# Substitutions in a minibinder against a Drosophila MD-2-related protein

The starting design is a 67-residue minibinder with two helices, the first of which lies along its target, an MD-2-related lipid-recognition domain-containing protein from Drosophila. All structures and outcomes described here are computed predictions that have not been checked by experiment.

Target sequence: MRSMWLRVLQMLLGLWLTLADARLLKFTNVKCLELPTNAGFSRYEYCRLKVVRRNQVELSLKVSLLELPITNLTTRLQCFQRSDGYRPFIYNILFDFCKLMAARKYRISFERFIFDAVRQHSNFNHSCPWREDHMTVERYALDFTKVNMPVPAGVYRLDFTFYAYGIARTLTQVYFEKLE

Starting design: MSKEELDKEYQIILNIYIQIMIIKNTLKRPNISKKERRQLEKLLRKKRKEFLGHLAFFKKLEKRAQQ

In silico complex, binder last:
Amino acid sequence: MRSMWLRVLQMLLGLWLTLADARLLKFTNVKCLELPTNAGFSRYEYCRLKVVRRNQVELSLKVSLLELPITNLTTRLQCFQRSDGYRPFIYNILFDFCKLMAARKYRISFERFIFDAVRQHSNFNHSCPWREDHMTVERYALDFTKVNMPVPAGVYRLDFTFYAYGIARTLTQVYFEKLE
Amino acid sequence: MSKEELDKEYQIILNIYIQIMIIKNTLKRPNISKKERRQLEKLLRKKRKEFLGHLAFFKKLEKRAQQ
């Protein structure tokens, strides 16, 4: 029993060390959508990818917020794998974004891990009541070396749906490809 | 047995693997207290046991699917 676990873990650790180079993961597209129910609550000012060098792509986006202060934000994070269309894959997580931004204690969750990676390139250094008239992510480079997923090569999509006061406002779709 | 059951079990294994990798990455941080380190190491042992259990179950499902 212990030898099988060790062999599996050793093989996965070897793959993880080999994949520490982010060149195996490539951002391919981003779509930023104001949903019909947004009703003027927010507006994407910009939403783009910039290729900085081979296999390093930076995400920048800015959302203007027209109804302040904000005291209620939730997010749905969904993962999809492309085959014959995009099919649900592994994660469909609903979480309180205000509590996520406010939390200082360490916990193990996928949404926390993603947030901590993005936080250093954002103005998410405080929480609700949110009084700034914008939210930004600037020049965030994709870094899957922190979460080395042993998934098949192929195309994937992450959907981030933001709800303010229970109403769907925006959808950010991030596309990436695993090359090997 | 169906491919759906194999796919579901694979996704469970993948999620546990991701949790293990997040814990190991967290343990690499230099500002981890001794208390936090002990708590994370205990959780890591628990998740490794879960990983092995689900892996053994996946192998049983895979064998049955080939029959």
């Amino acid at each position: 029993m212990r030898s099988m676990w060790l062999r599996v873990l050793q093989m996965l650790l070897g793959l993880w060390l080999t994949l520490a180079d982010a060149r195996l993961l490539k951002f391919t597209n981003v779509k930023c959508l104001e949903l019909p129910t947004n009703a003027g609550f927010s507006r994407y000012e910009y939403c783009r990818l910039k290729v900085v060098r081979r296999n390093q792509v930076e995400l920048s986006l800015k959302v203007s917020l027209l109804e302040l202060p904000i005291t209620n934000l939730t997010t749905r994070l969904q993962c999809f794998q492309r085959s014959d269309g995009y099919r649900p894959f592994i994660y469909n997580i609903l979480f309180d974004f205000c509590k996520l931004m406010a939390a200082r204690k360490y916990r193990i969750s996928f949404e926390r891990f993603i947030f901590d990676a993005v936080r250093q390139h954002s103005n998410f250094n405080h929480s609700c009541p949110w009084r700034e008239d914008h939210m930004t992510v600037e020049r965030y480079a994709l870094d899957f070396t922190k979460v080395n997923m042993p998934v098949p090569a192929g195309v994937y999509r992450l959907d981030f749906t933001f709800y303010a006061y229970g109403i769907a406002r925006t959808l950010t779709q991030v596309y990436f490809e695993k090359l090997e | 047995m169906s491919k759906e059951e194999l796919d579901k079990e694979y996704q469970i294994i993948l999620n546990i693997y991701i949790q293990i990798m997040i814990i190991k990455n967290t343990l690499k941080r230099p500002n981890i207290s001794k208390k936090e380190r002990r708590q994370l190491e205990k959780l890591l042992r628990k998740k490794r046991k879960e990983f092995l259990g689900h892996l053994a179950f996946f192998k049983k499902l895979e064998k049955r699917a080939q029959q």

On the binder's first helix, L14 and I18 cover a hydrophobic patch formed by target F89, I90, Y91, M149, P150 and V151. Binder Y10 and Q11 hydrogen-bond to the target backbone, and N15 to target Y91. Further along, binder I22, I23 and T26 meet a surface made of target Y106, I108 and F113. The second helix reaches target V8, L12 and I108. Each round modifies the template, meaning the best design so far.

## Round 1: N to W at position 15

Judged against the template, this variant's predicted hold on the target is neither firmer nor looser. Binder N15 touches target I90 and hydrogen-bonds to Y91, whereas tryptophan meets target F113, V147 and M149 in a different pose. New hydrophobic contact may offset the lost bond. The template stays.

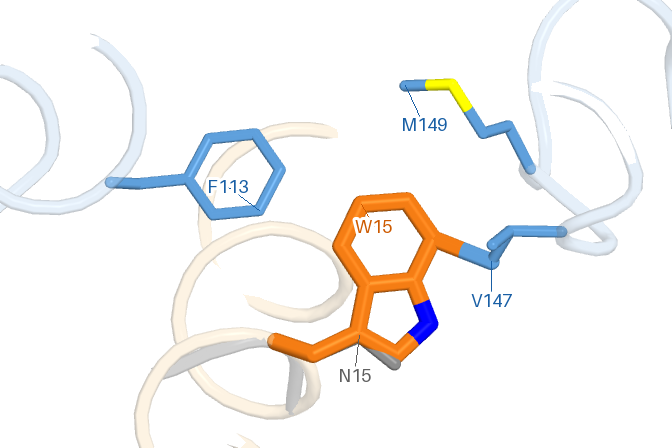
N to W at position 15, with the old side chain gray, the new one orange, and target F113, V147 and M149 blue. Here and below, any dashes link polar atoms that lie close in one sampled model; the text counts only contacts that most of the models share.

## Round 2: L to V at position 14

The variant is predicted to bind about equally well and is not kept. Leucine spans target F89, I90, P150 and V151, while the shorter valine reaches only I90. Binder R29 also loses its hydrogen bond to target Y106. The contacts do not explain why these losses cost so little.

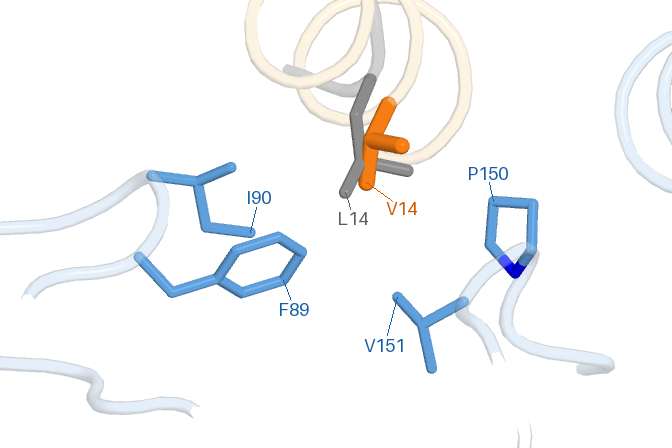
L to V at position 14, with target F89, I90, P150 and V151.

## Round 3: I to L at position 18 and K to F at position 59

In the model, this pair appears to compromise binding, and it is dropped. Binder I18 rests against target Y91 and M149, while K59, on the second helix, has no lasting partner. The variant cannot be placed reliably. Altered branching at position 18 may spoil the fit, but neither substitution is tested alone.

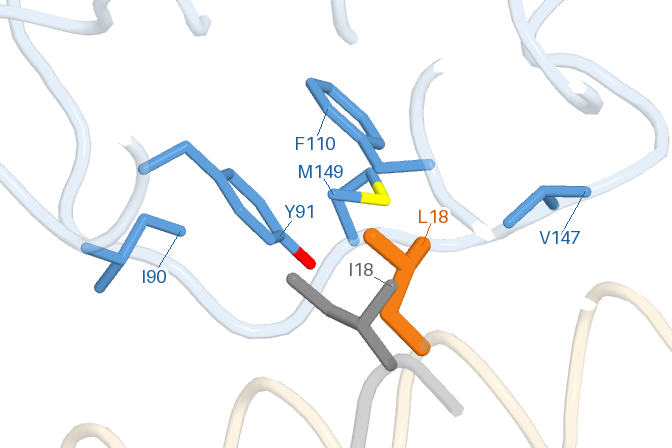
I to L at position 18, with target I90, Y91, F110, V147 and M149.

## Round 4: N to T at position 25

The computed consequence for complex formation is negligible, so the template stands. On the first helix, asparagine grazes target F113 and K146, and threonine grazes only F113, suggesting a peripheral site. Binder R29 gains a salt bridge to target D116 without evident benefit.

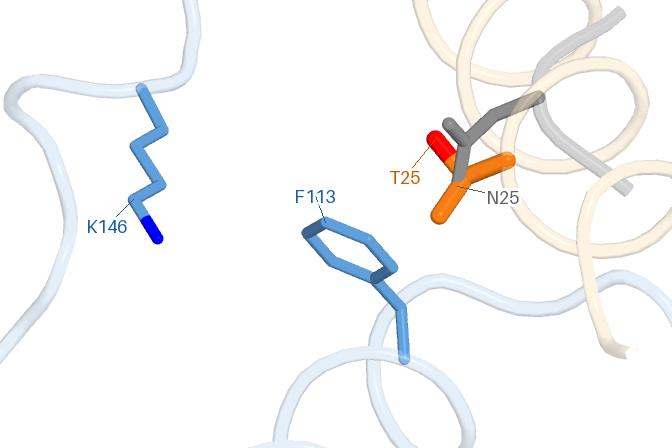
N to T at position 25, with target F113 and K146.

## Round 5: D to E at position 7

This substitution is expected to strengthen the complex, and it enters the template. Aspartate, early in the first helix, has no stable contact. Glutamate keeps the charge but adds a methylene, plausibly the reach it needs to lie against target M4. Elsewhere, binder K24 gains a hydrogen bond to the backbone of target L17, while binder R29 loses its bond to target Y106.

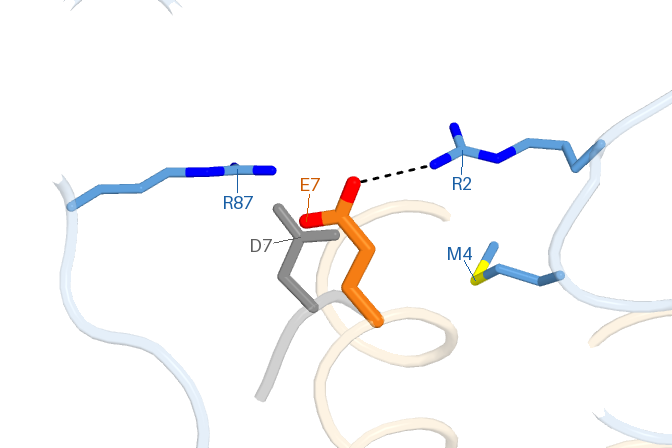
D to E at position 7, with target R2, M4 and R87.

## Round 6: K to L at position 3

Relative to the template, the modelled hold is looser, and the variant is set aside. Lysine has no regular partner, while leucine leans on target M4 and R7 as the pose shifts. Binder E7, Y10 and L14 pick up target M11, L15 and T18, respectively, but E7 leaves target M4, and Y10 leaves target M4 and R7. The exchange seems unfavorable on this template.

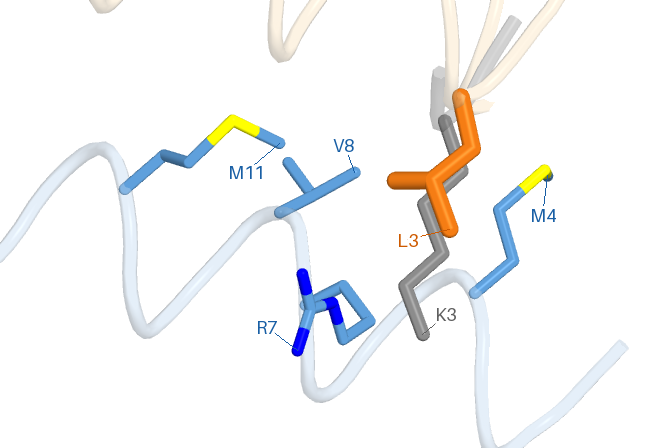
K to L at position 3, with target M4, R7, V8 and M11.

## Round 7: M to Q at position 21

The variant is predicted to bind far worse and is discarded. Binder M21, on the first helix, lies against target V147; with glutamine, no dependable pose emerges. The two side chains are similar in length, so the likely problem is a polar amide on a hydrophobic surface.

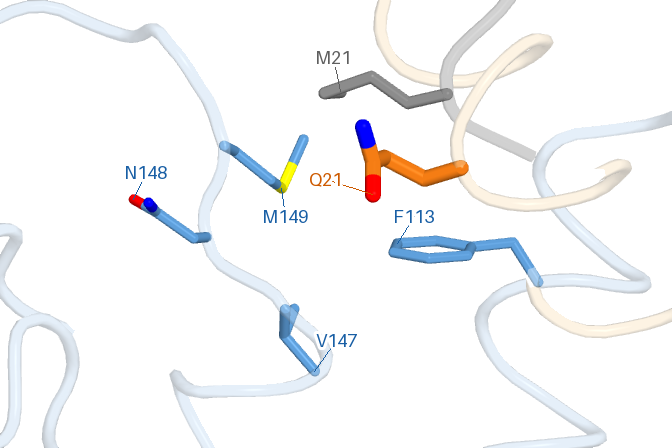
M to Q at position 21, with target F113, V147, N148 and M149.

## Round 8: Q to A at position 19 and R to N at position 48

By the calculation, the pair appears to compromise binding severely, leaving the template as it is. Binder Q19 touches target I108, while R48, on the second helix, lies against target W16 and hydrogen-bonds to the backbone of target L15. The variant's placement is uncertain. Both shorter side chains may fall short of their partners, but their effects cannot be separated.

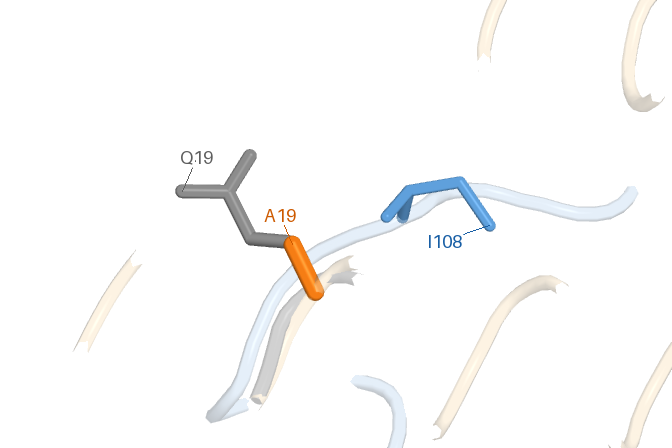
Q to A at position 19, with target I108.

## Round 9: N to Y at position 15

The predicted consequence for complex formation is a large loss, so asparagine stays. Its contacts with target I90 and Y91 give way to no convincing arrangement. Neither aromatic residue tried here preserves the pose, suggesting that this site suits a compact amide. Tryptophan, on the earlier template, may escape the penalty by docking differently.

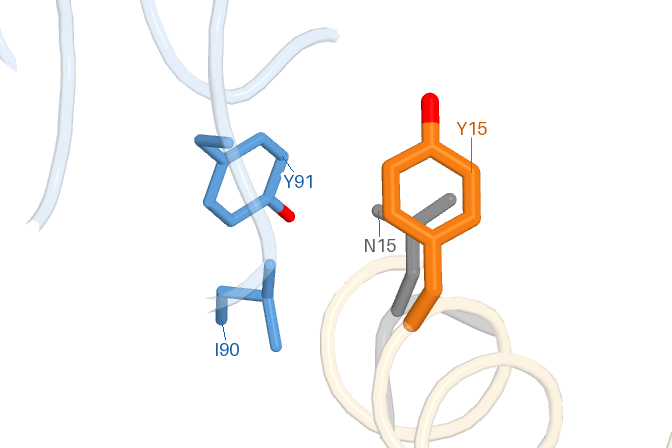
N to Y at position 15, with target I90 and Y91.

## Round 10: K to R at position 8

This substitution is expected to leave the complex about as stable, and it is not adopted. Neither side chain engages the target consistently from this first-helix position, and both carry a positive charge.

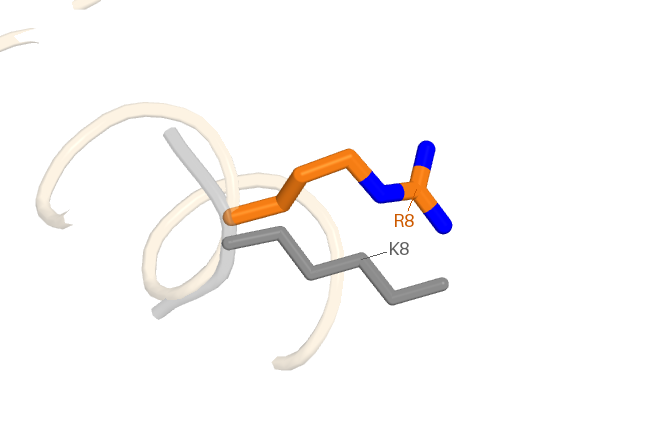
K to R at position 8, with no target residue near enough to show.

## Round 11: Y to E at position 17

Compared with the template, the predicted hold is firmer, and E17 is carried forward with E7. Tyrosine contacts target M11, G14, L15 and P150; glutamate retains M11 and P150. Binder I18 and M21 now reach target P150, and M21 also meets target F113. Meanwhile, binder Y10 loses its hydrogen bond to the backbone of target P150, and L14 leaves target P150 and V151. Removing the bulky ring may let the middle of the helix settle more favorably.

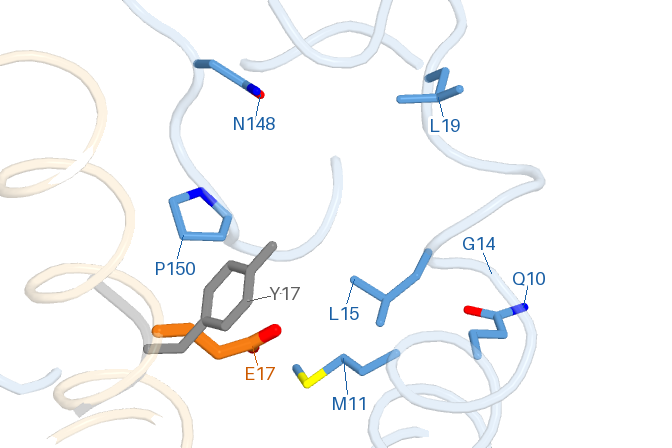
Y to E at position 17, with target residues including M11, G14, L15 and P150.

## Round 12: Y to W at position 10 and E to V at position 36

The variant binds worse in the prediction and is not retained. Binder Y10 lies against target M4, R7 and V8, whereas tryptophan finds no lasting contact. On the second helix, E36 touches target Y106, but valine meets target F89 and I90 in a different pose. Either the larger ring or the new hydrophobic surface could drive the rearrangement.

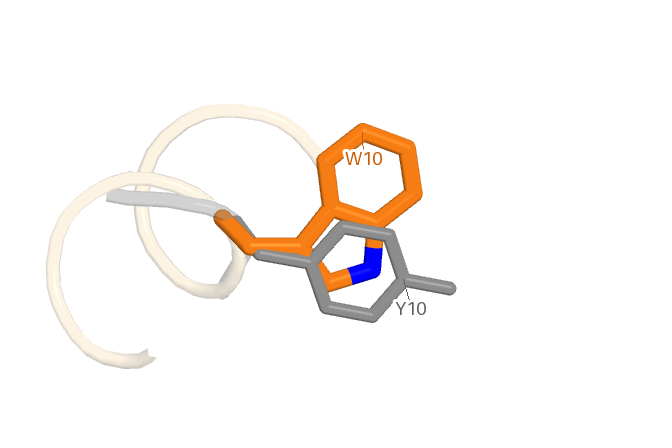
Y to W at position 10, with no target residue near enough to show.

## Round 13: L to A at position 55

As modelled, this substitution appears neutral for binding, and the template keeps leucine. Alanine gives up the second helix's contacts from this position to target V8 and L12, and binder E7 parts from target M4. These contacts therefore seem dispensable here.

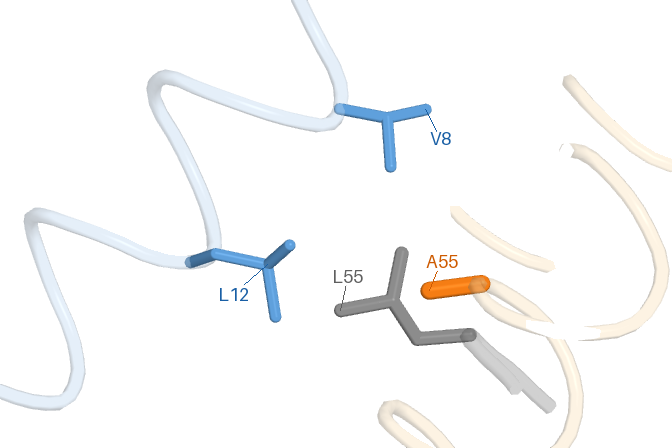
L to A at position 55, with target V8 and L12.

## Round 14: M to L at position 21 and F to L at position 58

The computed effect on complex formation is a large loss, and the pair is dropped. Binder M21 contacts target F113, M149 and P150; leucine meets F113 and V147 in a different pose. On the second helix, F58 rests on target W5 and V8, while its replacement only brushes target P150. Losing methionine's flexibility, the aromatic ring, or both may be responsible.

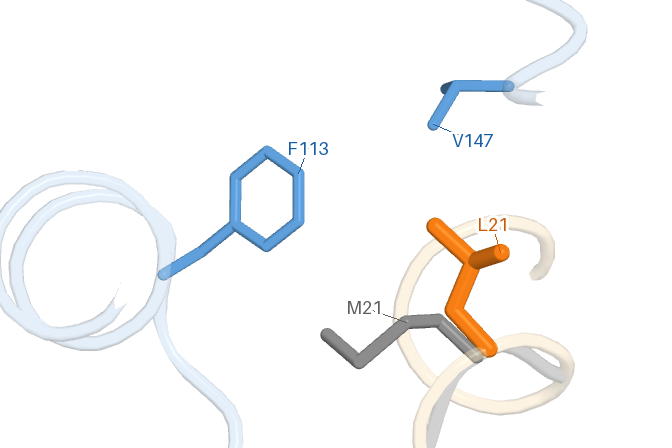
M to L at position 21, with target F113 and V147.

## Round 15: K to L at position 3 and T to I at position 26

Together, these substitutions are expected to strengthen the complex, and both are kept. Binder K3 touches target M1, whereas leucine meets target M4 and R7. Isoleucine keeps threonine's contact with target Y106, offering the ring a more hydrophobic surface. As the pose shifts, binder L6 and E7 reach target M11, and E7 forms a salt bridge with target R7. Binder E7, Y10 and L14 leave target M4, V8 and M11, respectively.

Because L3 alone is unfavorable in round 6, the gain may come from I26, from the pairing, or from the E17 now in the template.

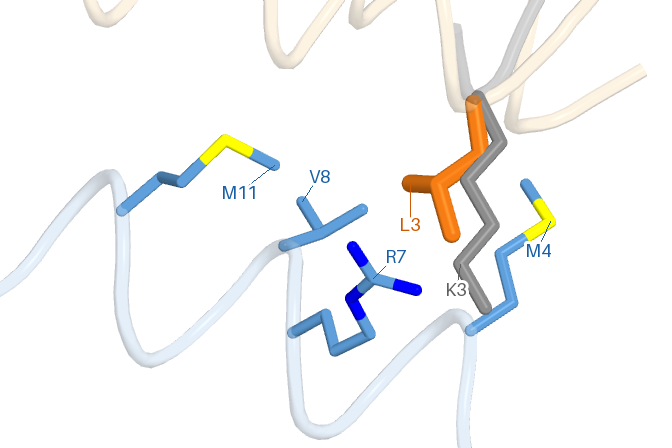
K to L at position 3, with target M4, R7, V8 and M11.

## The design combining L3, E7, E17 and I26

The best design overall is: MSLEELEKEYQIILNIEIQIMIIKNILKRPNISKKERRQLEKLLRKKRKEFLGHLAFFKKLEKRAQQ

It is predicted to bind far better than the starting design, and its interface is modelled with confidence.

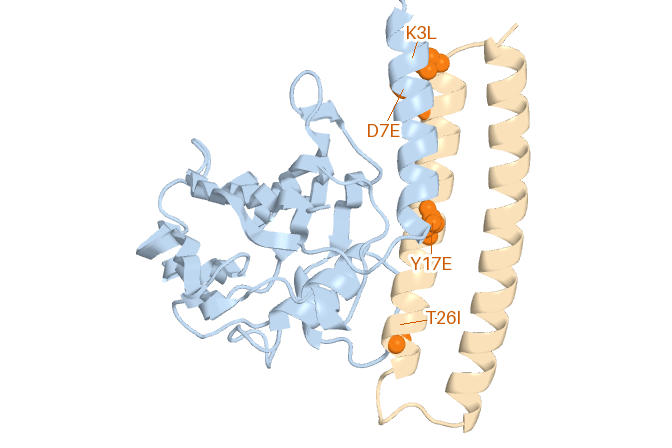
The final complex, with the target pale blue, the binder pale orange and the substituted side chains as orange spheres.

## What the target wants from a binder

The predictions favor an interface carried by the first helix. At its center, hydrophobic I18, M21 and I22 cover target Y91, I108, F113, V147, M149 and P150, while the amides of Q11 and N15 hydrogen-bond to the target's I90 backbone and to Y91. Glutamate is preferred at positions 7 and 17: in the final pose, E7 forms salt bridges with target R7 and R87, and E17 hydrogen-bonds to target T18. Aliphatic residues at positions 3 and 26 are favored as a pair in that setting. Positions 8, 14, 25 and 55 tolerate the substitutions tried.

The predictions argue most directly against a polar amide at position 21 and tyrosine at position 15. They also suggest caution in replacing binder Y10, I18, Q19, E36, R48, F58 or K59, although that evidence comes only from paired substitutions.